Side-chain replacements in a minibinder against LigD

The binder covers a surface of LigD where strands supply a patch of leucine, valine and methionine side chains, bordered by loops rich in arginine and proline. The target comes from this bifunctional non-homologous end joining protein of Betaproteobacteria, and the 63-residue binder meets it with two helices and their connecting loop. All structures and binding effects are predictions from computer-built interfaces, not measurements.

Target sequence: MPTIASSLAEHTSACPPGAPRFVVQKHWASRLHYDFRLELGGVMKSWAVPKGPSYDLRERRLAVSVEDHPLSYNDFEGKIAEGHYGAGRVIVWDKGCWQPLHDPYQGLGAGRLAFALHGHKLVGAWALIRMQPRHGRPAGWLLVKERDGHERPAGEFNLVDALPDSVAQLPDCPAPAPLLSRRAPAGFAPP

Starting binder: LSHLSLDELWELFQKTDDKFNERFNELYGDEDSEFIPFDDEELQSLFEMLVRVPYRIFYGIDQ

The two are predicted to dock like this:
Amino acid sequence: MPTIASSLAEHTSACPPGAPRFVVQKHWASRLHYDFRLELGGVMKSWAVPKGPSYDLRERRLAVSVEDHPLSYNDFEGKIAEGHYGAGRVIVWDKGCWQPLHDPYQGLGAGRLAFALHGHKLVGAWALIRMQPRHGRPAGWLLVKERDGHERPAGEFNLVDALPDSVAQLPDCPAPAPLLSRRAPAGFAPP
Amino acid sequence: LSHLSLDELWELFQKTDDKFNERFNELYGDEDSEFIPFDDEELQSLFEMLVRVPYRIFYGIDQ
Repeated sequence: MPTIASSLAEHTSACPPGAPRFVVQKHWASRLHYDFRLELGGVMKSWAVPKGPSYDLRERRLAVSVEDHPLSYNDFEGKIAEGHYGAGRVIVWDKGCWQPLHDPYQGLGAGRLAFALHGHKLVGAWALIRMQPRHGRPAGWLLVKERDGHERPAGEFNLVDALPDSVAQLPDCPAPAPLLSRRAPAGFAPP
Repeated sequence: LSHLSLDELWELFQKTDDKFNERFNELYGDEDSEFIPFDDEELQSLFEMLVRVPYRIFYGIDQ
């Protein structure tokens, strides 16, 4: 297994010590979905994203706010037993650190959180945008890719299909060259 | 809606998601996300349906 010292040094610099973590857990529950989690205030703020994230600027992925999770859950892979909430298989689909681009507490309260991700699969600028909540209705957010040169049209690249596997065995602090780069297949999904 | 199977709910979700993004892009395709007003009636109706399906899947199963 080749180790490139300059790549490791850049990887370590890209995620400084103590940087808040993000994780995406792929979960084969009653329906396959992706749990997107951001470390804030000692917990993982969490959203269920039924279709998973997309690099396509024209795709807004529904993200349903769910209960906070402990940080210790971030490394979990395995099967949640039948009869429990969320029964089914879980893998760590992506992981790394995140960087809010403004005060994250204010952003969560206002319903607009803009941030950078430094993951094995997810890099660059993203946002969570809360659609206007209505009386008696559940909160709904949109996970969106922001324009920064990393965006990819869905017809050319379907992220969750192209990069389906666990990254649990990869370093917690990703290398500067993410997995999505030159090896991702051209994802075309005709209507 | 309450009589649909999980597979039928997922199909409805996928179709609703396609329509939501199509309408969203028709209205705001070039806009920065911070300037989107979310006041279009069709878009709001599509979003309400979009949210209801996963809510039923994730929380209704635990009931």

Every replacement is in the binder. Each mutant is made from, and compared with, the working design, meaning the best so far.

1. Aspartate takes the place of Phe24, glutamate of Ser33 and Ile57, and serine of Tyr59. Phe24 lies against target Arg60, Ser33 hydrogen-bonds to target Glu146, Ile57 meets target Arg31, and Tyr59 grazes target Tyr85. The predicted loss is large, and the model cannot place the mutant reliably. Stripping out nonpolar surface while putting an acid near target Glu146 may be responsible.

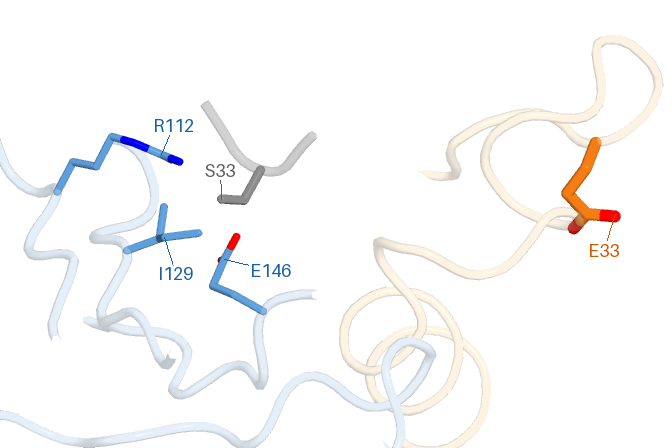
Glutamate in place of Ser33, overlaid on the starting pose near target Arg112, Ile129 and Glu146, with the old side chain gray, the new orange and the target blue. In every panel, a dashed line is a polar contact in that particular model; some don't hold up in repeat predictions, and the text doesn't count them.

2. This mutant has tryptophan in place of Ser33, a loop residue touching target Ile129 and Glu146, and isolucine-sized bulk at the chain's end: isoleucine in place of Gln63, which has no lasting contact. It is a better predicted binder and becomes the working design. Trp33 spreads over target Arg60, Ile129, Met131 and Leu142, while Ile63 reaches target Pro138. Both cover nonpolar surface, so either could supply the gain.

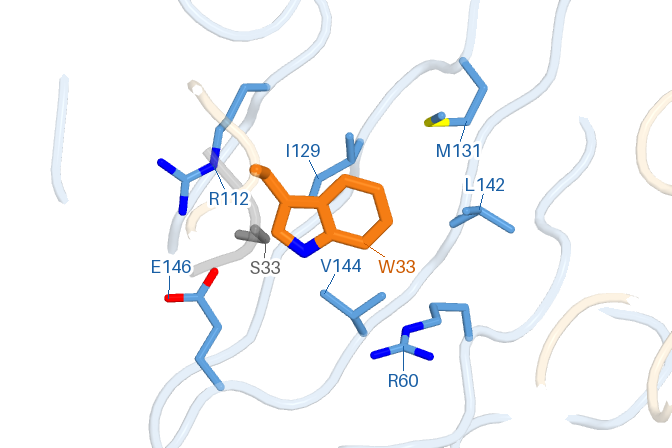
Tryptophan in place of Ser33, with target Arg60, Ile129, Met131 and Leu142.

3. Methionine replaces Phe24, beside target Arg60, and tyrosine replaces Phe58, which rests on target Arg31, His33 and Pro50. Predicted binding is essentially unchanged, and neither is kept. Both retain the old contacts, and a new hydrogen bond from Tyr58 to the backbone of target Leu32 brings no evident benefit.

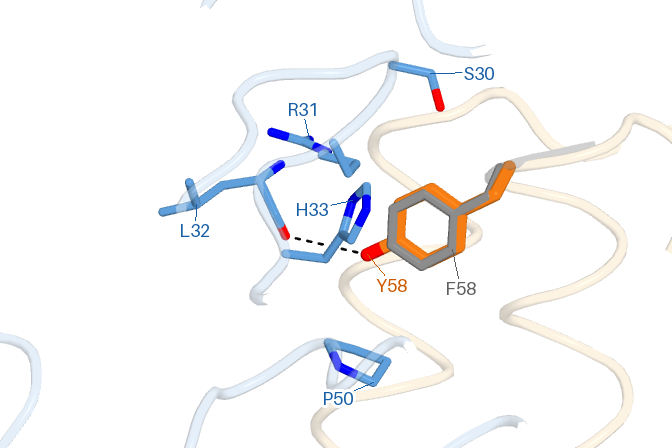
Tyrosine in place of Phe58, with target Arg31, Leu32, His33 and Pro50.

4. Leucine replaces Phe38, which spans target Met131 to Pro133. In the second helix, methionine replaces Val51 (against target Pro138), isoleucine replaces Pro54 (against target Pro50 and Leu62), and tyrosine again replaces Phe58. The modelled interface improves, and all four are carried forward. Leu38 keeps target Met131, Met51 reaches target Gly140, Ile54 holds the proline's partners, and Tyr58 meets target His33 and Ala48. Removing a proline may steady the helix, though no replacement is isolated.

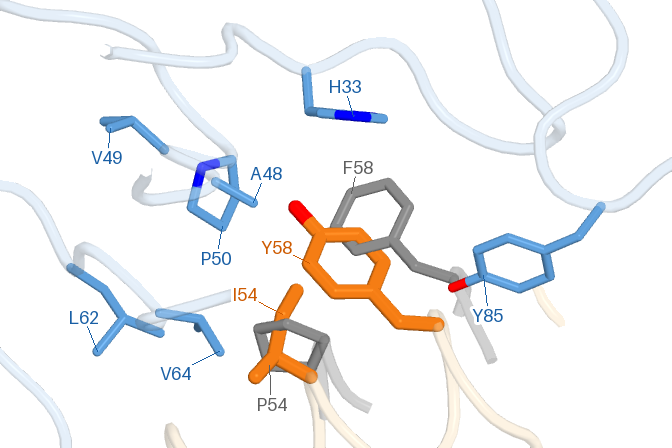
Tyrosine in place of Phe58 and isoleucine in place of Pro54, with target His33, Ala48, Pro50 and Leu62.

5. Serine returns in place of Trp33, with phenylalanine in place of Ile36. In the working design, both old residues now engage target Arg112 through their backbones. The mutant is predicted to bind about equally well and is set aside. Ser33 hydrogen-bonds to target Arg112 and Glu146, while Phe36 only brushes target Arg60. The tryptophan thus appears dispensable in this combination.

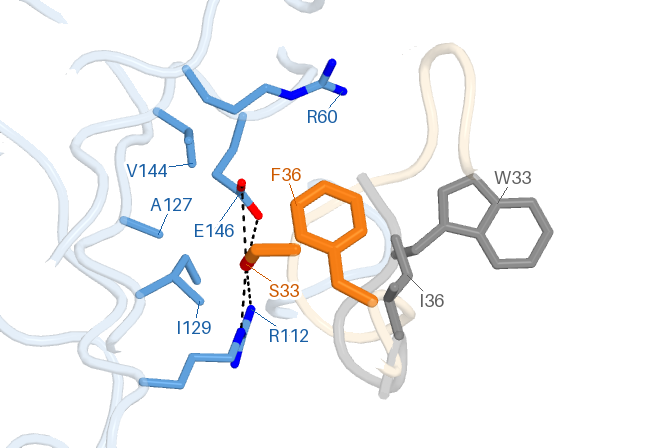
Serine in place of Trp33 and phenylalanine in place of Ile36, with the old binder overlaid on the new pose near target Arg60, Arg112 and Glu146.

6. Glutamine replaces Asn25, which hydrogen-bonds to target Arg58 and Arg60, and arginine replaces Glu48, which forms salt bridges with target Arg134 and Arg137. The model finds no real difference in binding, so the working design stands. Gln25 keeps the bond to target Arg60, and Arg48 lies against target Arg134 despite their like charges. Those salt bridges may contribute little, as is common for ion pairs exposed to water.

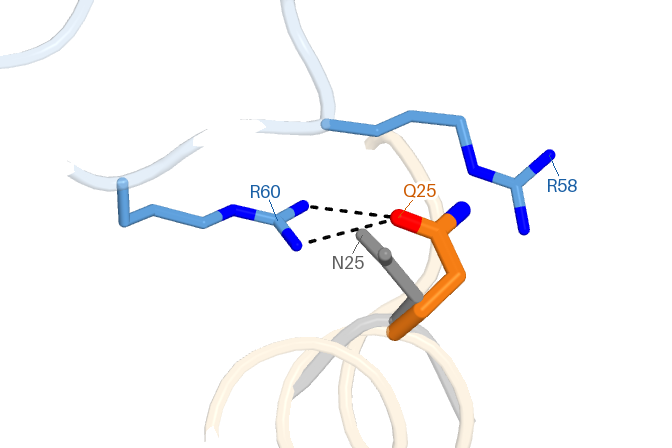
Glutamine in place of Asn25, with target Arg58 and Arg60.

7. The replacements are isoleucine for Phe20, which contacts target Leu142 from the first helix, and valine for Ile36, whose backbone bonds to target Arg112. The result is a poorer predicted binder. Ile20 loses hold of the target, and Val36 only skims Arg112 there. The smaller side chains plausibly leave the interface underfilled.

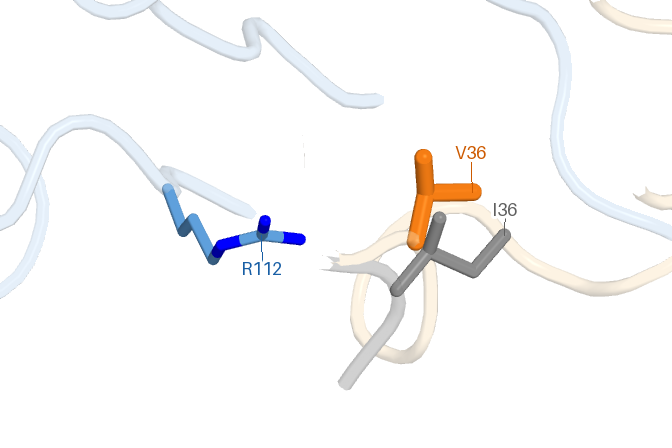
Valine in place of Ile36, with target Arg112.

8. Tryptophan stands in place of Phe24, next to target Arg60, and asparagine in place of Asp32, at the fringe of target Glu146. Predicted binding stays level, and neither is adopted. Trp24 adds target Leu142 to its contacts, while Asn32 makes none that persist. A larger ring and the removal of an acid near another acid apparently give no net advantage.

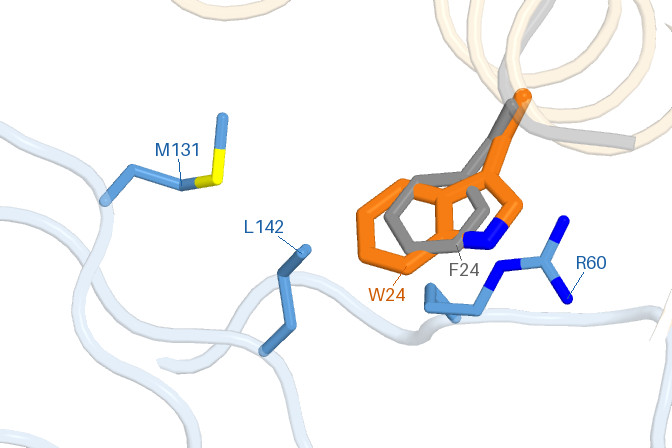
Tryptophan in place of Phe24, with target Arg60, Met131 and Leu142.

9. Methionine replaces Phe24, leucine Ile36, valine Met51 and lysine Arg52. The old residues touch target Arg60, Arg112, Gly140 and Arg137, respectively. By the model, the mutant is about as likely to bind, and the working design stays. Met24 keeps its partner, Val51 makes only glancing contacts, and Leu36 and Lys52 disengage. Relief of repulsion between binder Arg52 and target Arg137 might offset the lost packing.

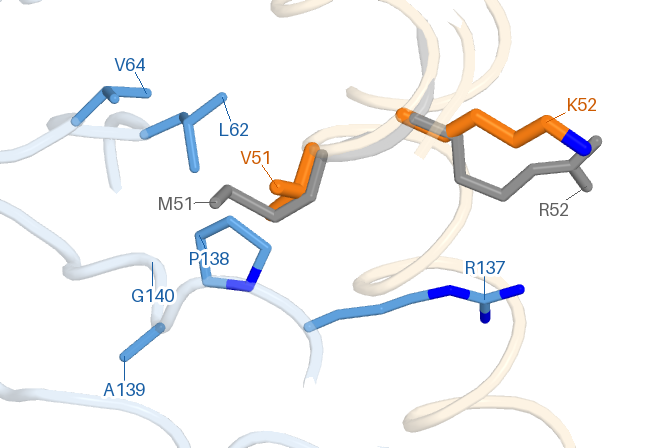
Valine in place of Met51 and lysine in place of Arg52, with target Leu62, Arg137, Pro138 and Gly140.

10. Methionine replaces Asp17, the salt-bridge partner of target Lys51, and glutamine replaces Asn21, which bonds to the backbone of target Arg60. Alanine replaces Asp32, near target Glu146, and threonine replaces Tyr55, which covers target Val64 and Pro138. This mutant is predicted to bind worse. Gln21 preserves the backbone bond and Ala32 remains peripheral, but the salt bridge and the tyrosine's packing disappear, making these the likelier causes.

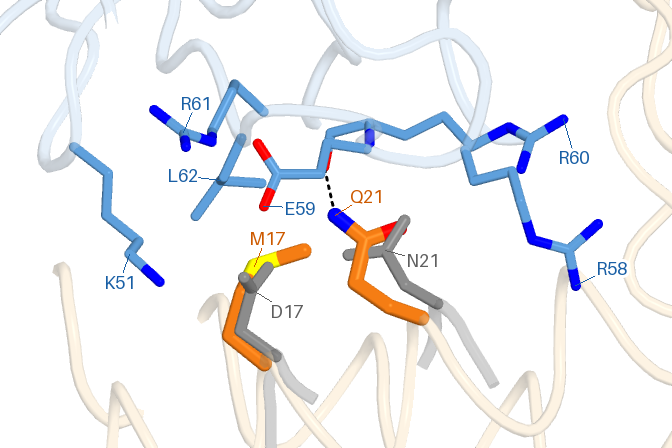
Glutamine in place of Asn21 and methionine in place of Asp17, with target Lys51, Glu59 and Arg60.

11. Methionine replaces both Phe24 and Glu34, isoleucine replaces Gly29, and asparagine replaces Glu41. Phe24 and the Gly29 backbone meet target Arg60, the Glu34 backbone bonds to target Arg112, and Glu41 pairs with target Arg134. The modelled interface neither improves nor deteriorates, and nothing is retained. Met34 adds packing with target His102, Arg112 and Ala114, and Ile29 with target Arg58, perhaps balancing the salt bridge that Asn41 gives up.

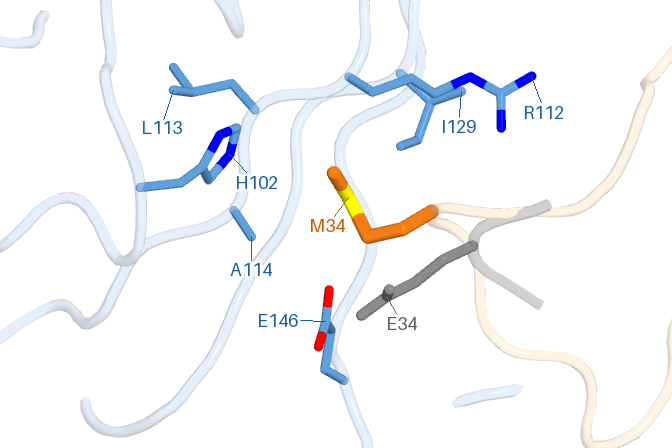
Methionine in place of Glu34, with target His102, Arg112 and Ala114.

12. Glutamate takes the place of Asp7, which forms a salt bridge with target Arg31, and arginine that of Ser45, marginally in reach of target Arg134. There is no appreciable predicted gain or loss, and the working design remains. Neither new side chain settles on the target, suggesting that this salt bridge is also expendable.

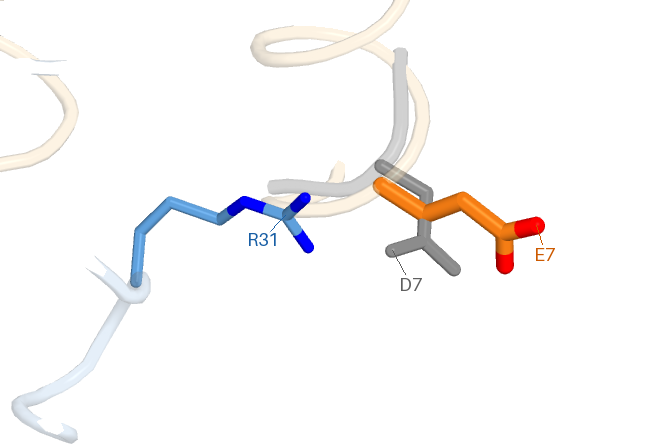
Glutamate in place of Asp7, with target Arg31.

13. This mutant combines methionine in place of Phe24, against target Arg60, with phenylalanine in place of Ile36, backbone-bonded to target Arg112. It is predicted to bind better and becomes the working design. Phe36 now lies across target Arg60, Ile129, Met131 and Leu142, with Met24 at the edge of that patch, and the binder's loop gains hydrogen bonds to target Arg147. Each replacement has appeared in mutants with unchanged predictions, so the benefit may depend on the pairing, with flexible methionine making room for the ring.

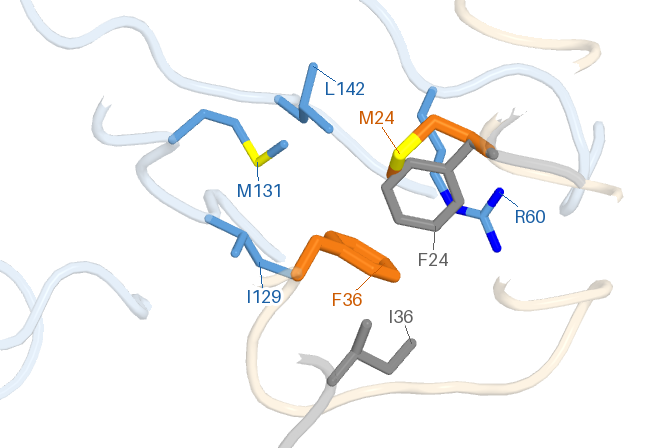
Phenylalanine in place of Ile36 and methionine in place of Phe24, with the old binder overlaid on the new pose near target Arg60, Ile129, Met131 and Leu142.

14. Tryptophan replaces Phe20, which sits on target Met131 and Leu142, and leucine replaces Glu48, beside target Arg137. The modelled interface deteriorates. Trp20 trades target Met131 for Arg60, while Leu48 touches target Pro133 and Arg137. Together with mutant 7, this suggests that position 20 is sized for phenylalanine, although both tests include a second replacement.

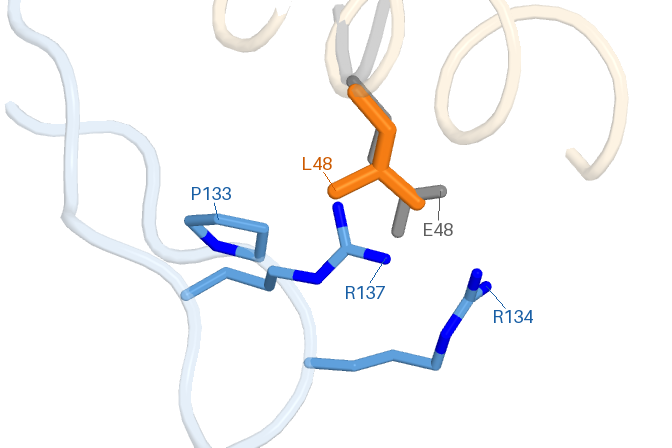
Leucine in place of Glu48, with target Pro133, Arg134 and Arg137.

15. Tyrosine replaces Phe13, nestled among target Pro50, Lys51 and Leu62, and lysine replaces Ile57, against target Arg31. The mutant is a far poorer predicted binder. It sits differently on the target: Tyr13 loses target Lys51, Lys57 leaves target Arg31, and binder Phe36 and Leu38 both lose target Met131. The added hydroxyl may fit badly, or the lysine may be repelled by the arginine. Mutant 1 also puts a charge at position 57, of opposite sign, so nonpolar packing may be what matters there.

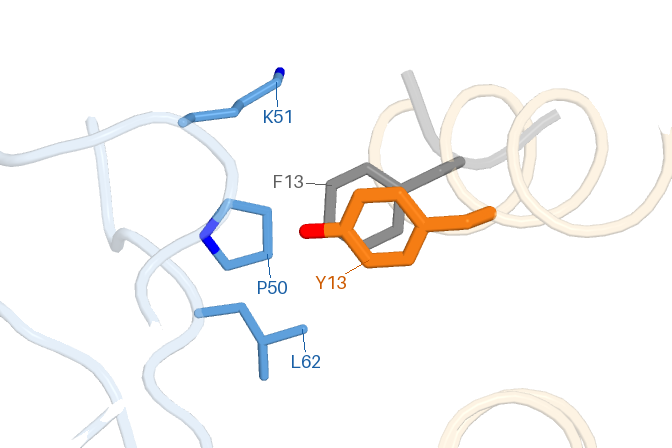
Tyrosine in place of Phe13, with target Pro50, Lys51 and Leu62.

16. Phenylalanine returns in place of Leu38, which contacts target Met131 and Pro133, and valine in place of Met51, which contacts target Leu62 and Gly140. The outcome is a predicted loss. Phe38 keeps only target Met131, and Val51 shifts to target Pro138. Since valine is tolerated in mutant 9, the cost may come from Phe38 or from the changed surroundings.

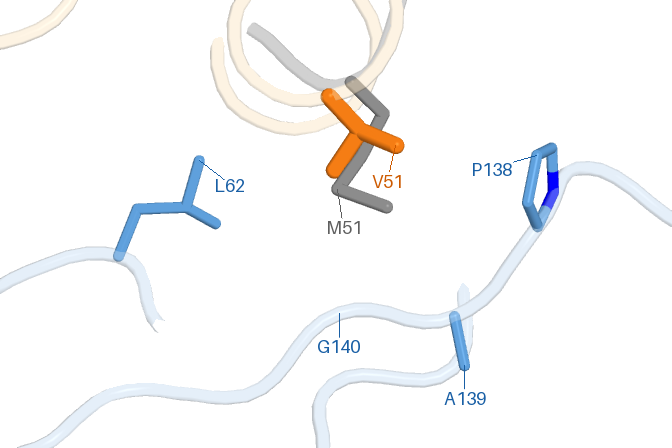
Valine in place of Met51, with target Leu62, Pro138 and Gly140.

17. Leucine replaces Phe13 and Met51, alanine replaces Asp17, and glutamine replaces Glu41. Phe13 and Met51 share target Leu62, while the acids pair with target Lys51 and Arg134, respectively. By the model, this mutant is much less likely to bind. Leu13 scarcely reaches target Pro50, both salt bridges vanish, and Leu51 turns to target Pro133. Because mutant 11 tolerates losing the Glu41 bridge, suspicion falls on the other three, particularly Phe13 and Asp17.

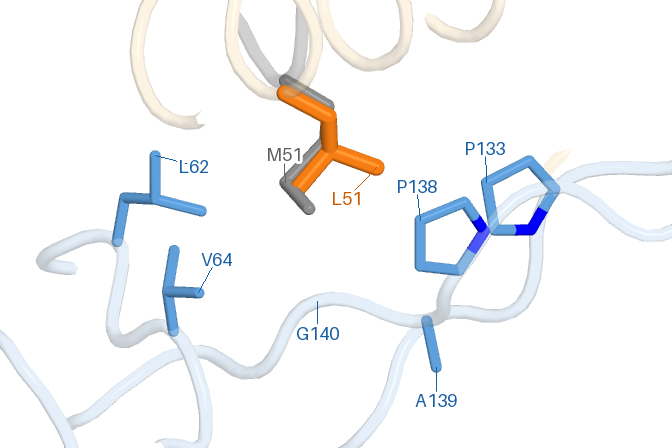
Leucine in place of Met51, with target Leu62, Pro133 and Gly140.

The best design overall is mutant 13, which includes the replacements of mutants 2 and 4. It is predicted to bind far better than the starting binder, with a confidently modelled interface.

Final binder: LSHLSLDELWELFQKTDDKFNERMNELYGDEDWEFFPLDDEELQSLFEMLMRVIYRIYYGIDI

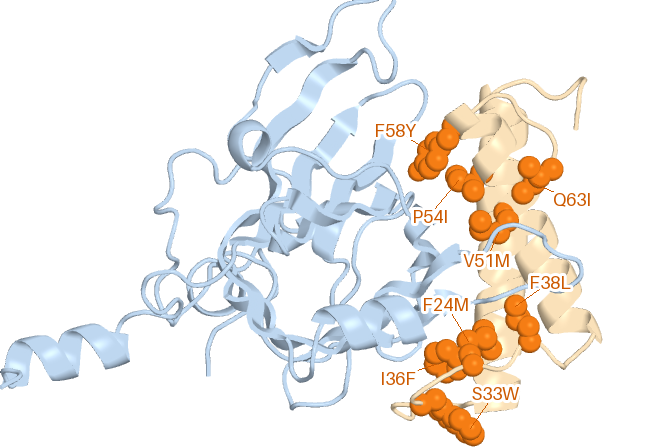
The final complex, with the target pale blue, the binder pale orange and side chains differing from the start as orange spheres.

The predictions favor well-fitted nonpolar side chains, though every inference comes from combined replacements. Target Pro50 and Leu62 suit binder Phe13 and Ile54, with Trp10, Phe47 and Met51 alongside. The patch around target Met131 and Leu142 suits phenylalanine at binder positions 20 and 36, accompanied by Met24 and Leu38. Binder Tyr55, Ile57 and Tyr58 cover the margins. Among polar contacts, binder Asp17 opposite target Lys51 seems most worth keeping, whereas salt bridges from binder positions 7, 41 and 48 appear optional. The predictions argue against resizing Phe20, altering Phe13 or charging position 57, and give little reason to add acids merely because the target is rich in arginine.